Client: What is the target?

Consultant: A domain of a bacterial transposase of the IS116/IS110/IS902 family. The site is largely helical, with hydrophobic patches among many arginines.

Client: Here is the target: MPFEDKVIRLCTIPGVDRVTAWGLLAEIGLNMDQFPSSAHLASWACLCPGSFESAGKRLSGKMRKGNVSLRRCLSQAAWAISMMKNNYLSALYRRIAARRGAKRAVMAVAHALLVIAYHMLKRKEDYRELGADHFDRIDVNRIRRSLVNRLERLGHKVTLEPLAQTA

And the starting 89-residue minibinder: MSKNEKKDLFIKKLAELIQKFKEEGETEEALEKFVEDVKKLRKEFEEKYGLTDEDIDILFAELGGELDWEDFMILVEVEVELFEALFEE

This is the structural model for those sequences.
């Protein structure tokens, strides 16, 4: 069966074990052509928020039976990631949770996992870890820009020159 | 412009927005502007060039398949933020 290569590939994602990978593949299938975009797959999994607005009656049933299994697999993996440290996805979870709370952060990571899995299967590539410190590098740039903006609001023209590279 | 030329232009502009976001330090403020610029780009191409939402979603997937991994993960983040922006609390 051609599933094993795809299972191994999906298991390269942090938080995704063989049970989760099998659950994802059972719902998605082997052929990604039925999902021309990640948005089509997200709608299938009922991860799209747009249906909420007609929700009172329709979206008690917004999860279809097949979609429930996919959503559960993604949510389980996102929950596992929320408890991890030292990887990009766990850092992403914490960044979102700080802004929007844990519940929305788990759902956001579940959505990210779906998009990632979709493209890994289409690209036939394994997951590539960016590192937990990815946002730390970005935070330095954010702090620099925030300080410049504050000085400009106080009426100063700001010019920054980098210090000589330390070696 | 042919439909293929319109699609190529959309992909080019989306890739440029990704690079702009990286250059601005990927801050919360830059992310908000990036999300808004992506919304404006989608609307512009829908209204001016007649691309459907499905056309545009497919173009996102096509770009995502071509990006290096870091830029792909940025595209993932913006897709997540687009869906978060649709939530009303």
């Amino acid at each position: 069966m051609p599933f094993e290569d795809k299972v191994i590939r999906l298991c390269t994602i942090p938080g995704v074990d063989r049970v989760t990978a099998w659950g994802l593949l059972a719902e998605i299938g082997l052929n990604m052509d039925q999902f021309p975009s990640s948005a089509h797959l997200a709608s299938w999994a009922c991860l799209c928020p747009g249906s909420f607005e007609s929700a009172g009656k329709r979206l008690s049933g917004k999860m279809r039976k097949g979609n429930v299994s996919l959503r559960r697999c993604l949510s389980q993996a996102a929950w596992a990631i929320s408890m991890m440290k030292n990887n990009y996805l766990s850092a992403l979870y914490r960044r979102i949770a700080a802004r929007r709370g844990a519940k929305r952060a788990v759902m956001a990571v579940a959505h990210a996992l779906l998009v990632i899995a979709y493209h890994m299967l289409k690209r036939k590539e394994d997951y590539r870890e960016l590192g937990a410190d990815h946002f730390d590098r970005i935070d330095v740039n954010r702090i620099r820009r925030s300080l410049v903006n504050r000085l400009e609001r106080l009426g100063h023209k700001v010019t920054l020159e980098p210090l000589a590279q330390t070696a | 412009m042919s439909k293929n030329e319109k699609k190529d232009l959309f992909i080019k502009k989306l890739a440029e927005l990704i690079q702009k976001f990286k250059e601005e330090g990927e801050t919360e403020e830059a992310l908000e502007k990036f999300v808004e610029d992506v919304k404006k780009l989608r609307k512009e191409f829908e209204e001016k060039y007649g691309l459907t939402d499905e056309d545009i979603d497919i173009l996102f997937a096509e770009l995502g398949g071509e990006l290096d991994w870091e830029d792909f993960m940025i595209l993932v983040e913006v897709e997540v933020e687009l869906f978060e922006a649709l939530f009303e609390e």

Consultant: All the structures and effects we discuss are computed, not measured. Each mutant alters one binder residue in the baseline, the best design so far.

Client: Phe72, in binder helix 4, rests on the target's Ile116 and His119. Is arginine in its place a gain-of-affinity mutation?

Consultant: No, it reduces predicted affinity. Arginine keeps His119 and forms a salt bridge with the target's Glu125, but leaves Ile116. The charge pair probably cannot repay the lost hydrophobic contact.

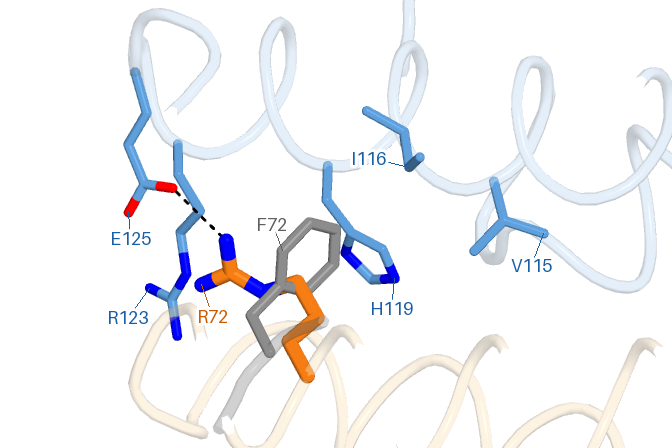
Arginine in place of Phe72 near target Ile116, His119 and Glu125, with the old side chain gray, the new orange and target residues blue. Only one of the repeated predictions is pictured each time, with dashes for its possible hydrogen bonds; a bond that most other predictions lack is treated as absent in the text.

Client: Ala61, in helix 3, sits against the target's Ser37. Does the mutant with leucine there gain or lose affinity?

Consultant: It loses predicted affinity, and its placement becomes uncertain. Leucine may be too bulky for this spot.

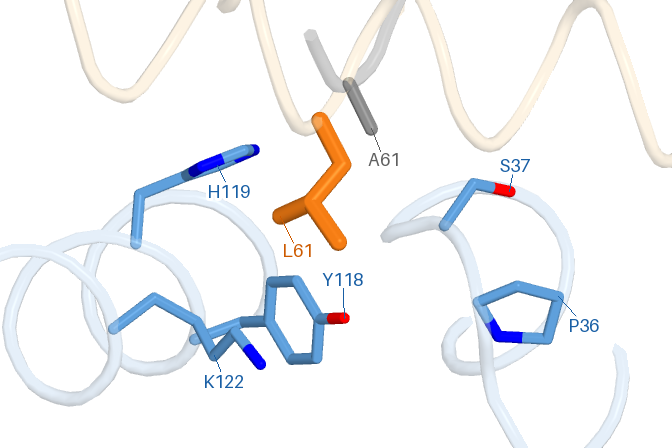
Leucine in place of Ala61, with target Pro36 and Ser37.

Client: Nearby Ile58 grazes the target's Pro36 and Ser37. Does alanine in its place favour binding or disfavour it?

Consultant: Disfavours it in the prediction, with no reliable binding pose. Such faint contacts explain little; isoleucine may support the binder's own fold.

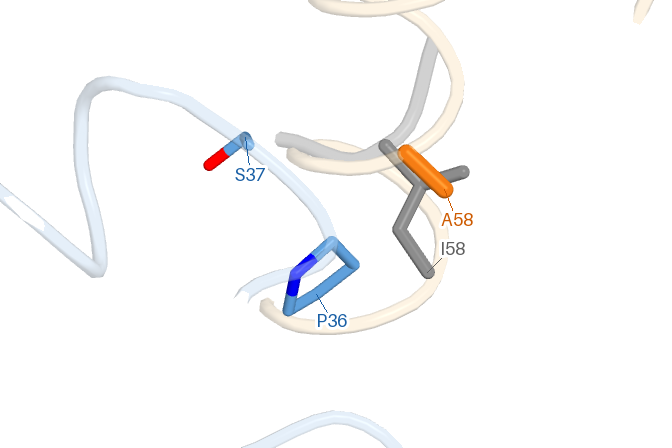
Alanine in place of Ile58, with target Pro36 and Ser37.

Client: Glu79, in helix 4, brushes the target's Ser38 and Val115. Does proline in its place undermine what the baseline does well?

Consultant: Yes, predicted binding is far worse, and no dependable pose emerges. Proline lacks the backbone NH for helical hydrogen bonding, so it probably distorts this helix.

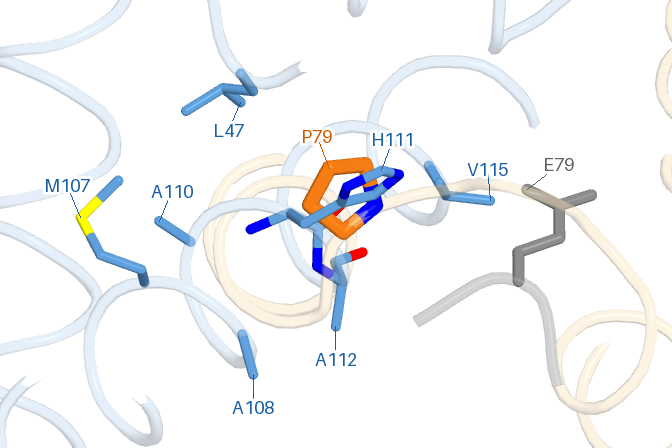
Proline in place of Glu79, overlaid on the baseline pose, with target His111, Ala112 and Val115.

Client: Does serine in place of that same Glu79 raise affinity?

Consultant: No, it lowers predicted affinity, again leaving the pose uncertain. Serine is short and a weaker helix former, and either could matter.

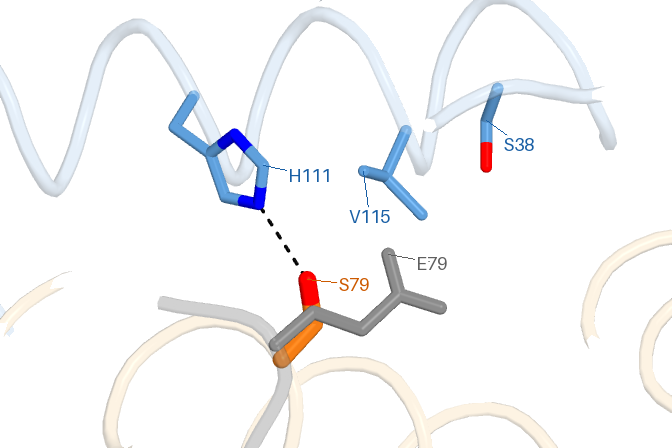
Serine in place of Glu79, with target Ser38, His111 and Val115.

Client: And with glutamine in place of Glu79, is affinity gained or lost?

Consultant: Neither; predicted affinity is about unchanged, so glutamate stays. Glutamine lightly touches the target's His111 and Val115. A long, helix-friendly side chain apparently matters more here than charge.

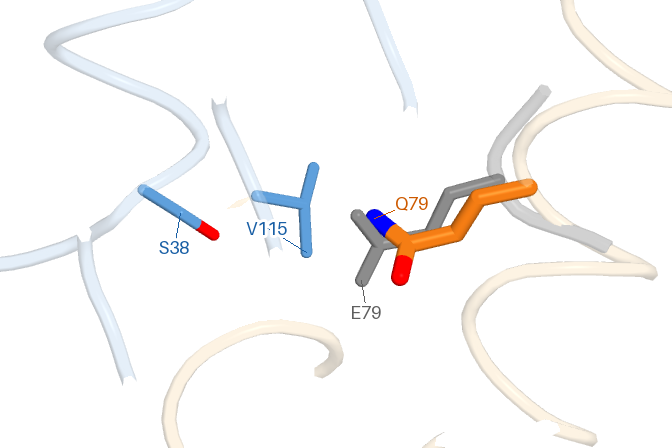
Glutamine in place of Glu79, with target Ser38 and Val115.

Client: Glu26, in a binder loop, skims the target's His134 and Ile138. Does arginine in its place favour binding?

Consultant: It does in the prediction, and joins the baseline. Arginine only grazes the target's His134, Phe135 and Arg137, which hardly explains the gain. The benefit may be indirect: binder Phe21, Glu77 and Glu81 gain contacts with target Phe135, Tyr88 and Arg95, respectively.

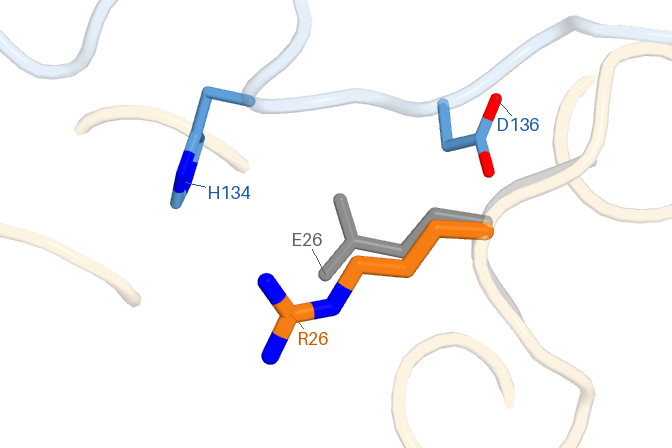
Arginine in place of Glu26, in overlaid models, with target His134 and Asp136.

Client: Glu84, in helix 4, now has a salt bridge and a backbone hydrogen bond with the target's Arg104, and touches Ala108. Does leucine in its place undermine the baseline?

Consultant: No, it builds on it, improving predicted binding, and is kept. Leucine nestles against the target's Ile96, Arg104 and Ala108, while binder Phe83 gains target Met107. Covering this hydrophobic patch seems worth more than the salt bridge.

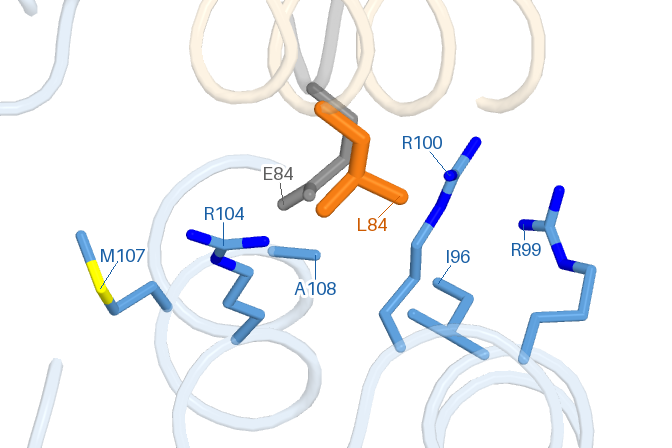
Leucine in place of Glu84, with target Ile96, Arg104, Met107 and Ala108.

Client: Arg26 now hydrogen-bonds to the target's His134 and leans on Ile138. Is valine in its place a gain-of-affinity mutation?

Consultant: No, predicted affinity falls. Valine meets the target's Phe135 and Ile138 but cannot make that hydrogen bond, and binder Phe83 loses target Leu47 and Cys48. Either loss may contribute.

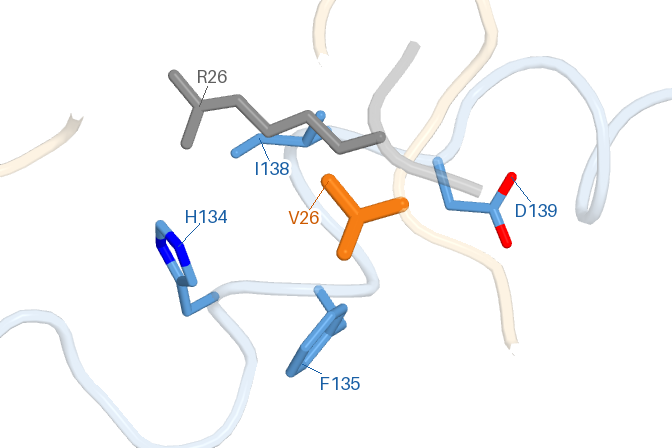
Valine in place of Arg26, with target His134, Phe135 and Ile138.

Client: Phe83, in helix 4, lies against the target's Leu47, Cys48, Met107, Ala108 and His111. Tell me whether glutamine there gains or loses affinity.

Consultant: It loses affinity in the model. Glutamine contacts only the target's Pro49 and His111, and binder Phe87 loses target Met107. A polar amide seems a poor substitute for a ring in this mostly nonpolar pocket.

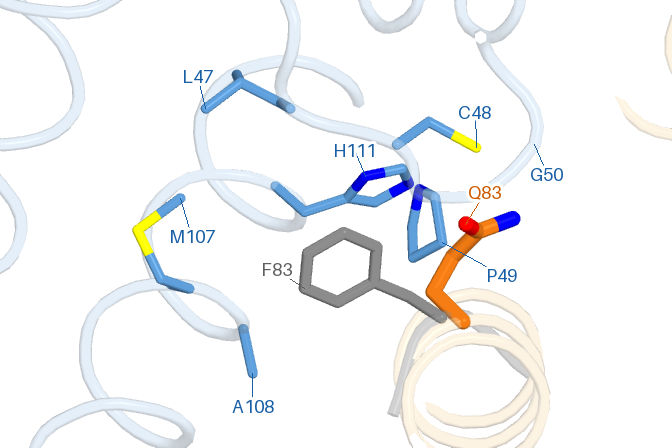
Glutamine in place of Phe83, with target Leu47, Cys48, Pro49, Met107 and His111.

Client: Ile58 now rests on the target's Pro36 and His40. Does valine in its place favour or disfavour binding?

Consultant: Neither, the prediction suggests, so isoleucine stays. Valine keeps Pro36 and gives up His40. Given the alanine result, a branched hydrophobic side chain may be what counts.

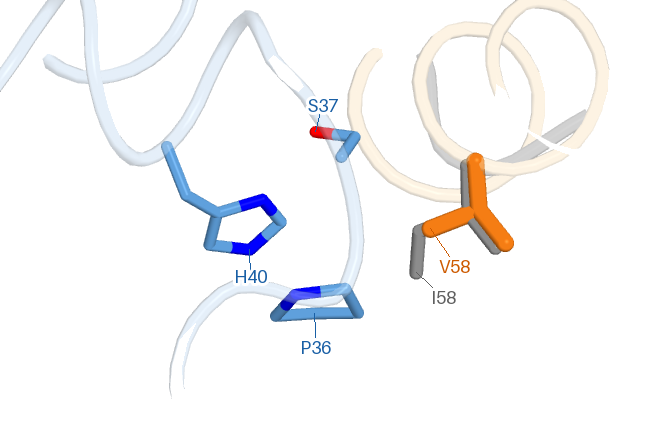
Valine in place of Ile58, with target Pro36, Ser37 and His40.

Client: Glu77, in helix 4, hydrogen-bonds to the target's Tyr88, pairs with Arg95 and touches Phe135. Does tyrosine in its place undermine the baseline?

Consultant: No, it strengthens predicted binding and is carried forward. Tyrosine lies against the target's Leu92 and Phe135 and hydrogen-bonds to Arg95. It probably suits this mixed surface by adding hydrophobic contact while retaining a polar link.

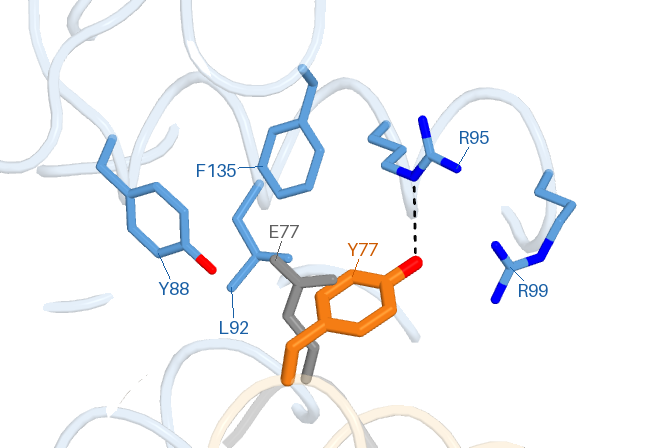
Tyrosine in place of Glu77, with target Tyr88, Leu92, Arg95 and Phe135.

Client: Phe87, late in helix 4, covers the target's Pro49, Arg104 and Met107. Does serine in its place improve affinity?

Consultant: No, it reduces computed affinity. Serine just brushes Pro49 and is presumably too small to cover the patch.

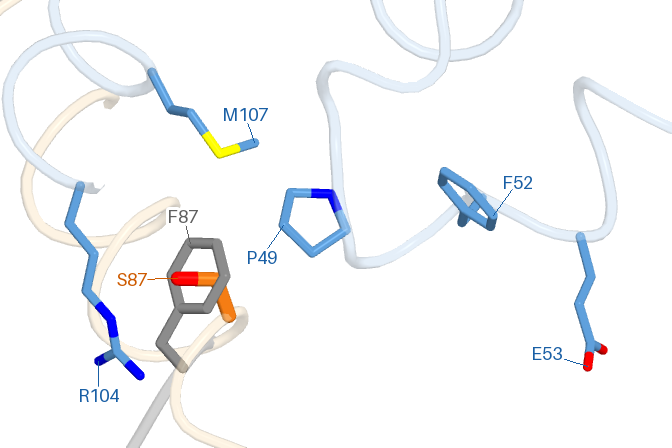
Serine in place of Phe87, with target Pro49, Arg104 and Met107.

Client: Trp69, early in helix 4, contacts the target's His119, Met120, Tyr127, Arg128 and Leu130, and hydrogen-bonds to Arg128's backbone. Does aspartate there gain or lose affinity?

Consultant: It loses heavily in predicted affinity. Aspartate forms salt bridges with the target's Arg123 and Arg128, but sits near the like-charged Glu125 and forfeits the backbone bond and most of the packing. The broad indole ring looks like an anchor.

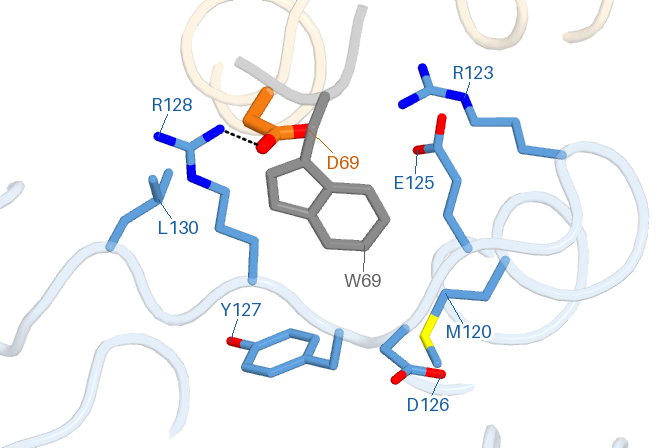
Aspartate in place of Trp69, with target Met120, Arg123, Glu125, Tyr127 and Arg128.

Client: Glu88, in the binder's tail, makes a salt bridge with the target's Arg100. Does tyrosine in its place favour binding or disfavour it?

Consultant: Disfavours it, as modelled. Tyrosine lies along the target's Arg100 and Arg104, hydrogen-bonding to the latter. Between arginines, negative charge seems more useful than a ring.

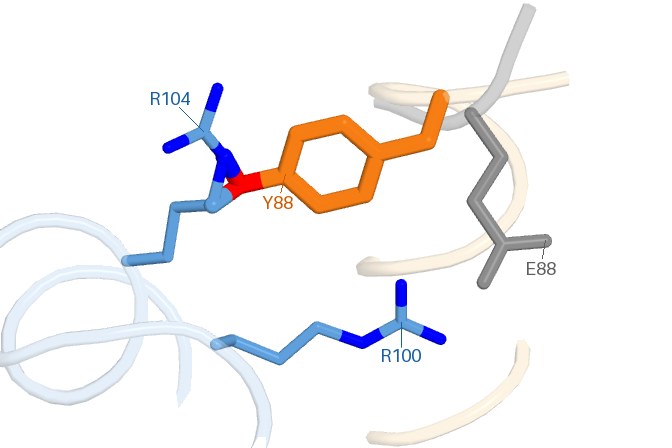
Tyrosine in place of Glu88, in overlaid models, with target Arg100 and Arg104.

Client: Met73, in helix 4, fits against the target's Tyr88, Ile116 and Leu130. Does phenylalanine in its place undermine the baseline?

Consultant: Yes, predicted binding weakens. The ring keeps those partners and adds the target's Tyr127, but the binder shifts, and its Trp69 loses target His119 and the Arg128 backbone bond. Flexible methionine probably fits without disturbing that neighbour.

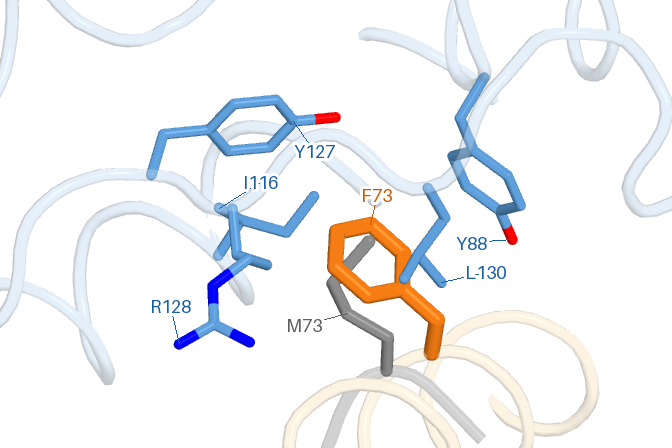
Phenylalanine in place of Met73, with target Tyr88, Ile116, Tyr127 and Leu130.

Client: Glu81, in helix 4, pairs with the target's Arg99. Is tryptophan in its place a gain-of-affinity mutation?

Consultant: No, predicted affinity drops. Tryptophan spreads over the target's Arg95, Ile96 and Arg99, but that apparently does not compensate for its lost salt bridge.

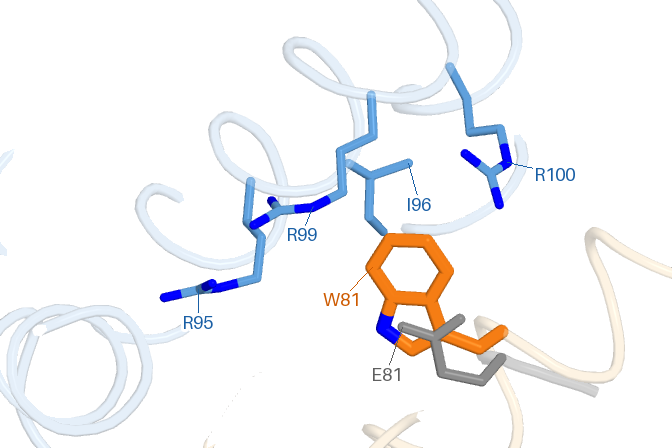
Tryptophan in place of Glu81, with target Arg95, Ile96 and Arg99.

Client: Which design is best overall?

Consultant: The one carrying Arg26, Tyr77 and Leu84. It is predicted to bind far better than the start, with a confidently modelled interface.

Its sequence is: MSKNEKKDLFIKKLAELIQKFKEEGRTEEALEKFVEDVKKLRKEFEEKYGLTDEDIDILFAELGGELDWEDFMILVYVEVELFLALFEE

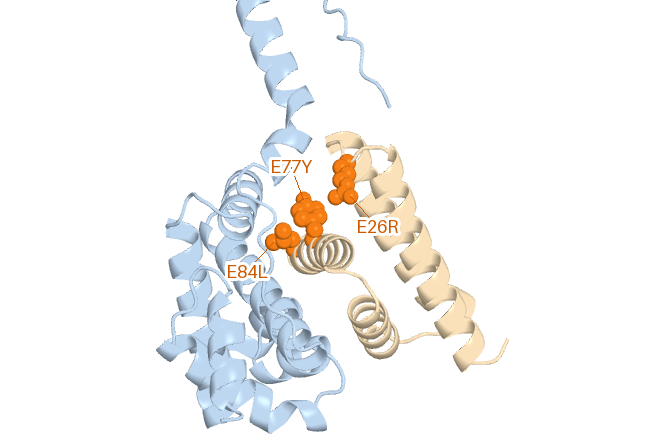
The final complex, with the target pale blue, the binder pale orange and side chains that differ from the start as orange spheres.

Client: So what does this target want from a binder?

Consultant: The predictions favour a hydrophobic face along helix 4. Binder Trp69, Phe72 and flexible Met73 cover the target's surface around Ile116, His119 and Leu130. Tyr77 combines packing on target Leu92 and Phe135 with a hydrogen bond to Arg95. Leu84 covers target Ile96 and Ala108, while the rings of Phe83 and Phe87 flank target Met107.

Around that face, they favour glutamates at binder positions 81 and 88, opposite target Arg99 and Arg100, along with arginine at 26, a branched hydrophobic residue at 58, a small one at 61, and glutamate or glutamine at 79. They disfavour proline within helix 4, extra bulk at 61 or 73, trading the aromatic anchors for polar or charged residues, and replacing those two arginine-facing glutamates with rings.